User: The target is a thiol-disulfide isomerase-like thioredoxin from Belliella.

Target sequence: MLQELKTDTLQNLIKENEKVVVQYGATWCGNCRIMKPKMKRLSNDYEGITFLYVDAEKLPESRKLASVTNLPTFATFSGGSLVNQIQTNKEEALKTLIDEIANN

Starting minibinder: GEEMSKEEKELRELLKKVRKRIEPLDKIGEAVARRFVPKGDEDEEIEDFIDEFNKKMFKERNPLVAIRDALIERIEALQ

Here is the predicted structure of the unmutated complex.
């Protein structure tokens, strides 16, 4: 299940959930629209990982938890800390990122 | 009710101007995405166009978003 944040609360969610993957995006972003369904499908393949979508233009405090220099940016968090991030349009690279925290 | 300070009124006018620069980019970005995203997985040239368009749009939008946020932060500090 992919949850889109409506309030600027990512810092709380990464403290409350041991493993988190975030897609940073925006509504105008075509690559974000392509990747969002892939994130949603992948969310069904992993137990114990919280999948989140964050609008990087609307939620500035949540954006600061990673280094968002283009969209989409995917970031992983474990134990309340940023583990890794990538910018990609490819599902395979996204799976590799998620597998890194899934195997910990 | 309480009246806004002169500084707050000026900042809100500047914020309005920045939003007017962002709004047309929202409309353009959504139109391009609506037209081309459904075809992007099946056409490499369309996928490349979407990628290049996205990079250019982000480059144009990101500084405006930062200015907008700075104005909002200053307005909130006056509250």
């Amino acid at each position: 299940m992919l949850q889109e944040l409506k309030t600027d609360t990512l810092q709380n969610l990464i403290k409350e959930n041991e493993k988190v993957v975030v897609q940073y995006g925006a509504t105008w972003c075509g690559n974000c629209r392509i990747m969002k369904p892939k994130m949603k499908r992948l969310s069904n393949d992993y137990e114990g990982i919280t999948f989140l979508y964050v609008d990087a233009e609307k939620l500035p405090e949540s954006r600061k938890l990673a280094s968002v220099t283009n969209l989409p940016t995917f970031a992983t968090f474990s134990g309340g800390s940023l583990v890794n991030q990538i910018q990609t349009n490819k599902e395979e690279a996204l799976k590799t990122l998620i597998d890194e925290i899934a195997n910990n | 009710g309480e009246e806004m300070s002169k500084e707050e009124k000026e900042l809100r006018e500047l914020l309005k101007k920045v939003r007017k620069r962002i709004e047309p980019l929202d409309k353009i970005g959504e139109a391009v995405a609506r037209r081309f995203v459904p075809k992007g997985d099946e056409d490499e040239e369309i996928e490349d166009f979407i990628d290049e368009f996205n990079k250019k749009m982000f480059k144009e939008r990101n500084p405006l978003v930062a200015i907008r946020d700075a104005l909002i932060e200053r307005i909130e500090a006056l509250q």

Reply: All structures and binding outcomes discussed here are computed predictions, not measurements.

User: Binder Glu47, in helix 2, forms a salt bridge with target Lys90. Is the E47V mutant a stronger or weaker binder than the starting design?

Reply: Weaker, by prediction, so the start remains the incumbent. Val47 only grazes target Asn89, and binder Val37 loses target Gly30 and Ile34. Removing negative charge near Lys90 may be the cost.

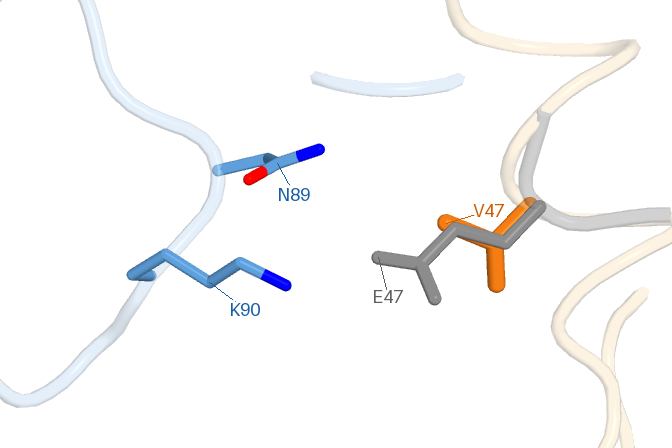
E47V near target Asn89 and Lys90, with the old side chain gray, the new one orange and target residues blue. Only one of the repeated predictions is pictured each time, with dashes for its possible hydrogen bonds; the description keeps to bonds found in a majority of the models.

User: Binder Arg61, in helix 2, lies against target Trp28 and pairs with Glu57. Suppose R61F were present. Would this become a poorer binder?

Reply: Yes, a far poorer one is predicted. Phe61 touches both target residues without the salt bridge, and binder Val37 loses target Ile34. The rigid ring may fit badly here.

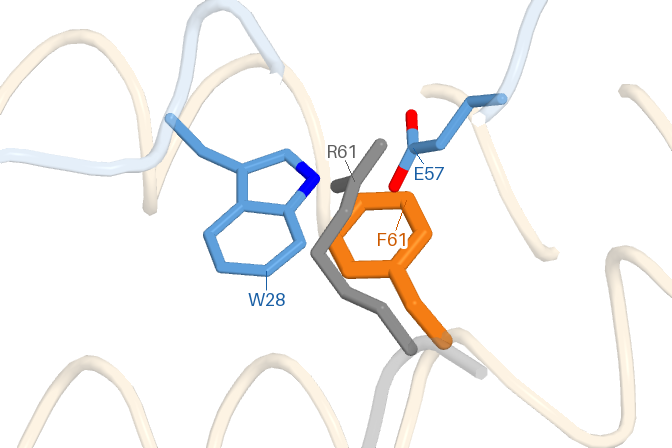
R61F with target Trp28 and Glu57.

User: Binder Ala33, in helix 1, rests against target Arg33. Does A33G weaken the interaction?

Reply: Yes, it greatly weakens the modelled interaction. Gly33 only brushes target Gly30 and Arg33. Glycine removes a methyl contact and probably destabilizes the helix too.

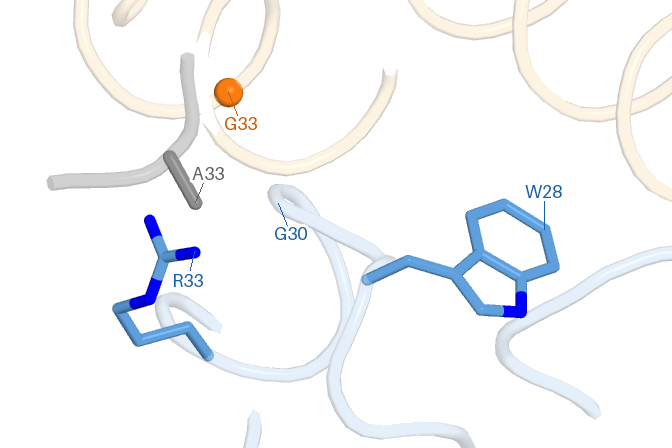
A33G with target Trp28, Gly30 and Arg33.

User: Binder Asp51, in helix 2, hydrogen-bonds to target Asn31 and Asn89. Is the D51E mutant stronger or weaker than the incumbent?

Reply: Neither, it is predicted to be about on par, and Asp51 stays. The longer glutamate only skims both asparagines, suggesting that those hydrogen bonds contribute little.

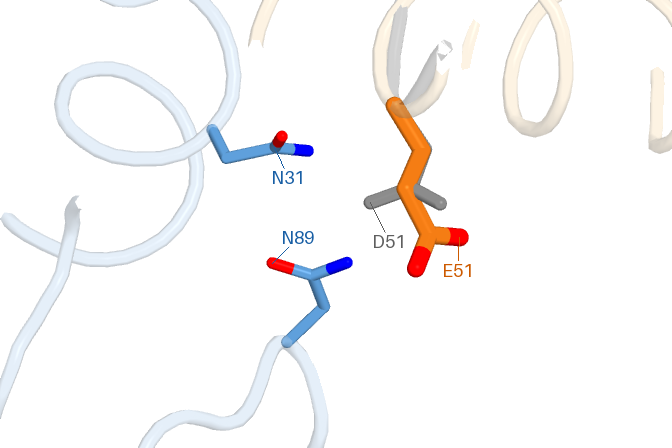
D51E with target Asn31 and Asn89.

User: Binder Asp26, in helix 1, sits near target Glu57, another negative charge. With D26V, would this become a poorer binder?

Reply: No, a better one is predicted, and D26V joins the incumbent. Val26 meets target Trp28, while binder Glu30 gains a hydrogen bond to target Thr27 and binder Glu73 a salt bridge to target Lys64. Trading repulsion for nonpolar contact likely helps.

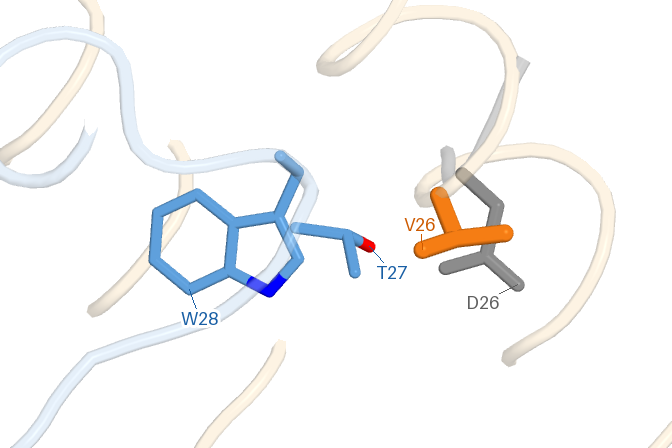
D26V with target Thr27 and Trp28.

User: Binder Met57, in helix 2, leans on target Trp28. Does M57Y weaken the interaction?

Reply: Yes, predicted binding falls sharply. Tyr57 still touches Trp28, but contacts elsewhere rearrange, with binder Ala33 losing target Arg33. A bulky ring probably cannot settle as flexible methionine does.

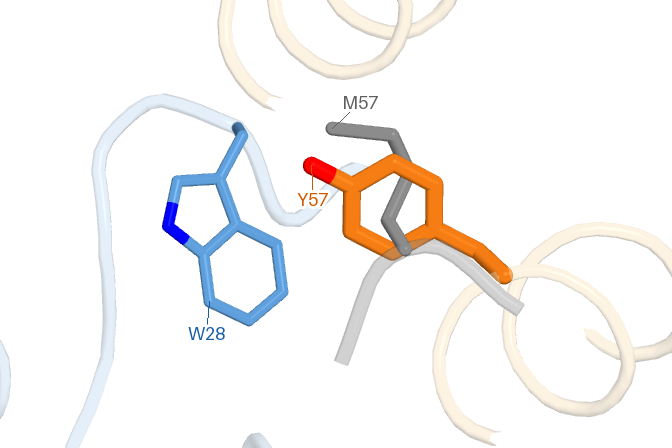
M57Y with target Trp28.

User: Binder Val26 now contacts target Trp28. Is the V26I mutant a stronger or weaker binder?

Reply: Neither, its computed binding is about level, so Val26 stays. Ile26 makes the same contact, and its extra carbon seems to add nothing.

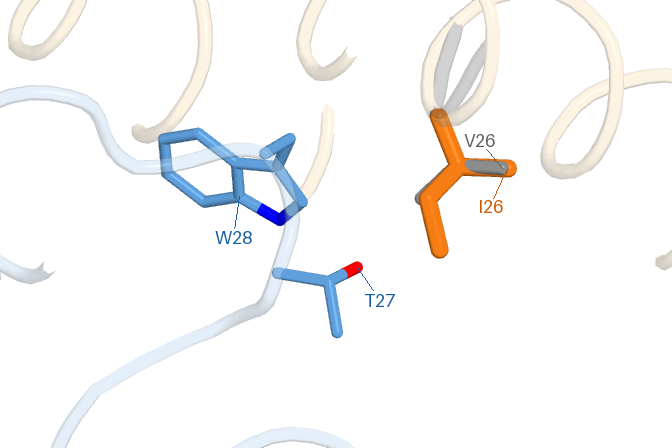
V26I with target Thr27 and Trp28.

User: Binder Asn54, in helix 2, touches target Cys29 and hydrogen-bonds to the backbone of Gly30 and Leu71. Would N54L make a poorer binder?

Reply: Yes, a much poorer one in the prediction. The mutant cannot be placed reliably, so its contacts are unknown. Leucine's side chain cannot hydrogen-bond, which probably leaves the target backbone unsatisfied.

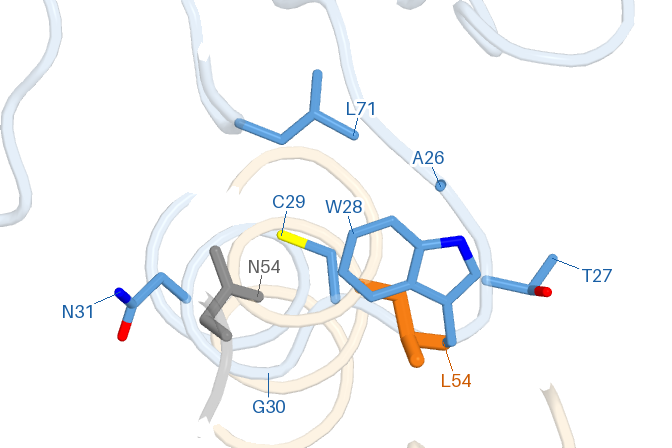
N54L laid onto the earlier design's pose, with target residues including Cys29, Gly30, Asn31 and Leu71.

User: Binder Arg68, in helix 2, hydrogen-bonds to the backbone of target Glu57. Does R68M weaken the interaction?

Reply: Yes, the expected interaction is far weaker. No dependable binding arrangement emerges. Methionine is long but lacks arginine's hydrogen-bond donors, so that backbone bond may be an anchor.

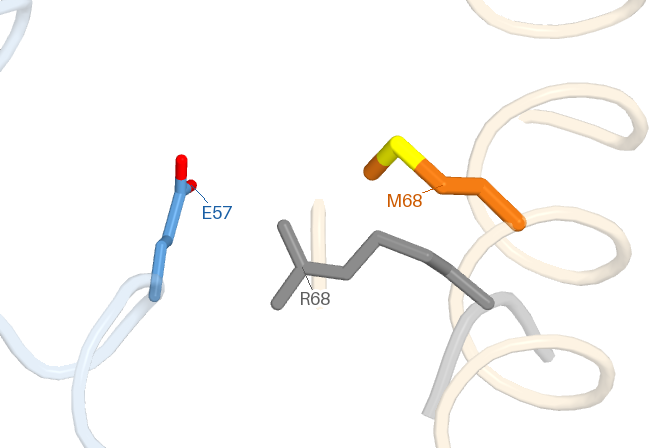
R68M laid onto the earlier design's pose, with target Glu57.

User: Binder Ile50, in helix 2, sits against target Gly30 and Ile34. Is the I50Y mutant stronger or weaker than the incumbent?

Reply: Far weaker, as modelled. Tyr50 keeps both contacts and adds target Asn31, but binder Ala33 and Val37 both lose target Arg33. The larger ring may push helix 1 out of position.

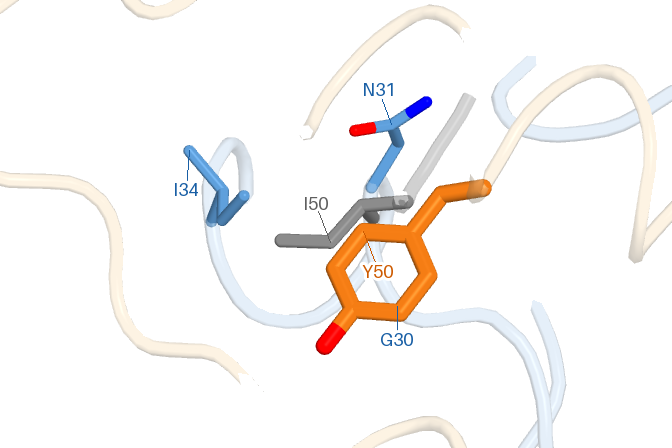
I50Y with target Gly30, Asn31 and Ile34.

User: Binder Phe58, in helix 2, nestles among target Trp28, Thr69, Asn70 and Leu71. Suppose F58L were present. Would binding be poorer?

Reply: Yes, it is predicted to be far poorer. Leu58 keeps Trp28 and Asn70 but loses Thr69 and Leu71. Leucine seems too small to span these target loops.

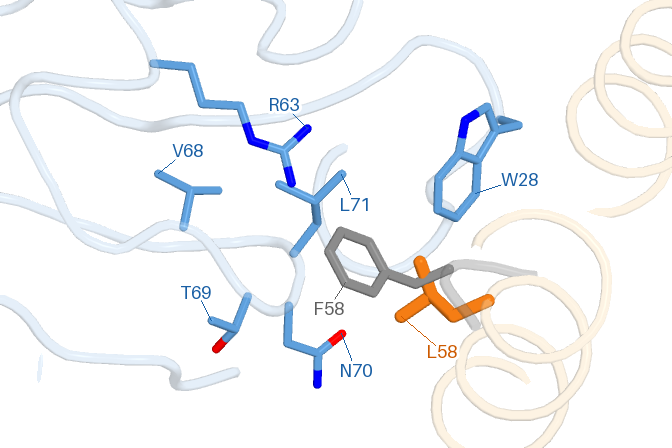
F58L with target Trp28, Arg63 and Val68 through Leu71.

User: Binder Asn54 lies by target Cys29, bonded to the backbone of Gly30 and Leu71. Does N54D weaken the interaction?

Reply: No, the predicted interaction tightens, and N54D is carried forward. Asp54 keeps target Cys29 and Gly30, gives up Leu71, and hydrogen-bonds to both backbone and side chain of Asn31. Gly30 and Asn31 begin a target helix, where exposed backbone NH groups likely welcome a negative charge.

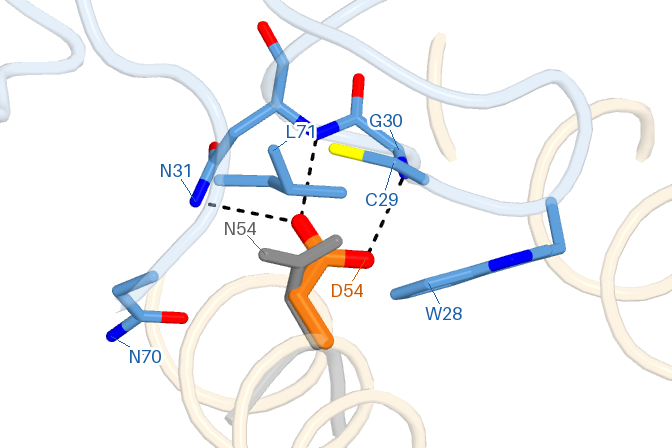
N54D with target Trp28 through Asn31, Asn70 and Leu71.

User: Binder Arg68 still holds the backbone of target Glu57. Is the R68H mutant a stronger or weaker binder?

Reply: Much weaker, by prediction. His68 finds no lasting target contact, and binder Glu73 loses its salt bridge to target Lys64. Histidine is probably too short to replace arginine's bond.

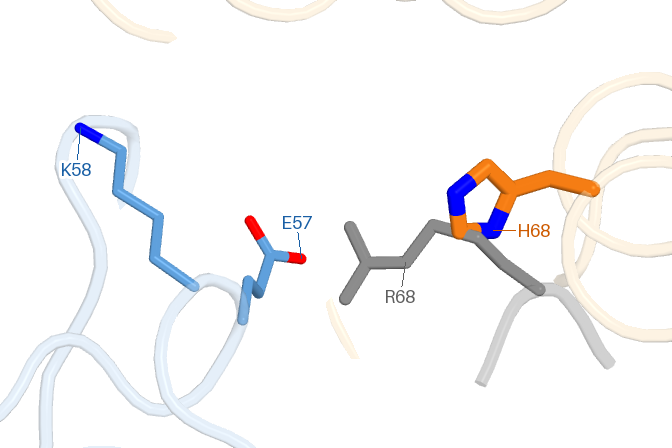
R68H with target Glu57 and Lys58.

User: Binder Met57 still rests on target Trp28. Would the mutation M57F make a poorer binder?

Reply: Yes, a poorer one is expected. Phe57 keeps Trp28, but the binder shifts, its Glu30 losing target Thr27 and its Ala33 losing target Arg33. As with tyrosine, the ring appears hard to accommodate.

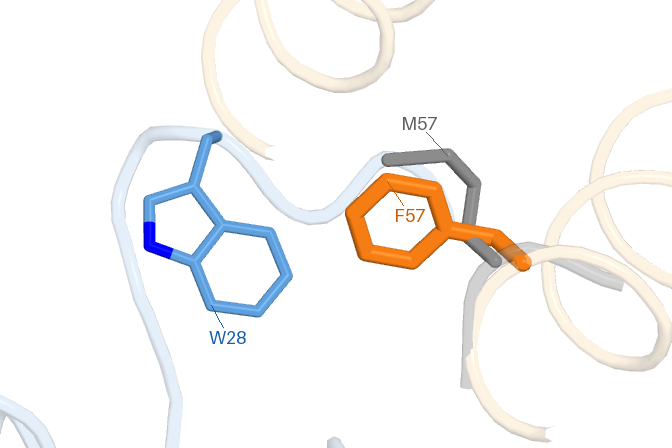
M57F with target Trp28, the old binder laid onto the new pose.

User: Binder Asp54 touches target Cys29 and hydrogen-bonds to Gly30 and Asn31. Does D54I weaken the interaction?

Reply: Yes, computed binding drops steeply. The mutant's placement is too uncertain to read contacts from. Like leucine, isoleucine presumably leaves the start of the target helix without a hydrogen-bond acceptor.

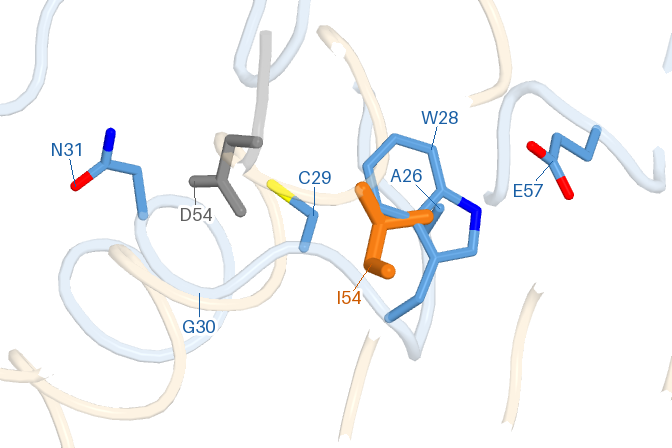
D54I laid onto the earlier design's pose, with target residues including Trp28, Cys29, Gly30 and Asn31.

User: Binder Glu47 pairs with target Lys90. Is the E47D mutant stronger or weaker than the incumbent?

Reply: Neither, predicted binding is about the same, so Glu47 stays. Asp47 has no persistent target contact. The salt bridge therefore looks dispensable, though the valine result suggests that an acidic or polar residue is useful here.

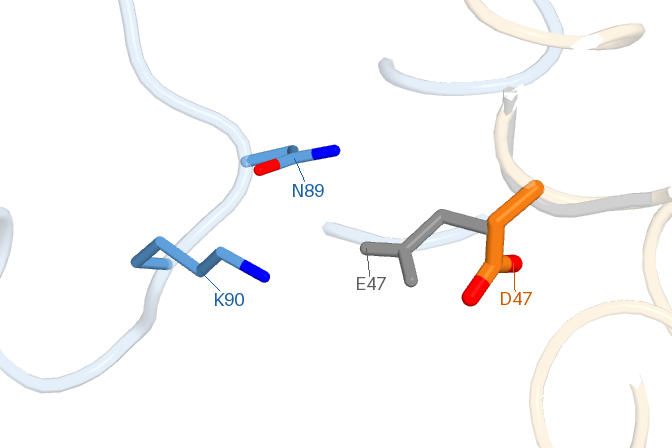
E47D with target Asn89 and Lys90.

User: Binder Arg61 touches target Trp28 and forms a salt bridge with Glu57. Suppose R61I were present. Would this become a poorer binder?

Reply: No, a better one is predicted, and R61I enters the incumbent. Ile61 keeps Trp28 without the salt bridge, and binder Glu30 now touches Trp28 too. A compact aliphatic group probably fits beside that ring better than arginine or phenylalanine.

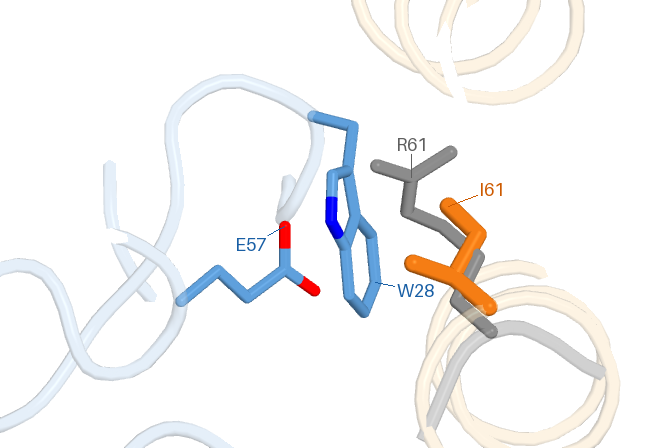
R61I with target Trp28 and Glu57.

User: Which design is best overall?

Reply: The one carrying D26V, N54D and R61I. It is predicted to bind far better than the start, with a confidently modelled interface.

Final sequence: GEEMSKEEKELRELLKKVRKRIEPLVKIGEAVARRFVPKGDEDEEIEDFIDEFDKKMFKEINPLVAIRDALIERIEALQ

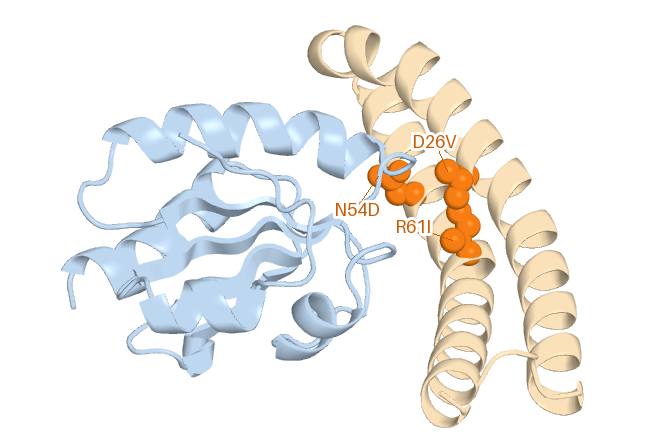
The whole final complex, target pale blue and binder pale orange, with side chains changed by D26V, N54D and R61I as orange spheres.

User: What does this target want from a binder?

Reply: The predictions favor a fitted nonpolar surround for target Trp28: valine or isoleucine at binder position 26, flexible Met57, compact Ile61, and Phe58, whose ring also reaches the target loop from Thr69 to Leu71. They favor two polar anchors as well, binder Asp54 at target Gly30 and Asn31, and binder Arg68 at the backbone of target Glu57. Binder Ala33, Val37 and Ile50 cover the target helix from Gly30 to Ile34, while binder positions 47 and 51 accept either acidic residue.

In the binder, they disfavor aspartate at 26, the aromatic rings tried at 50, 57 and 61, nonpolar residues at 54, valine at 47, and smaller replacements at 33, 58 and 68.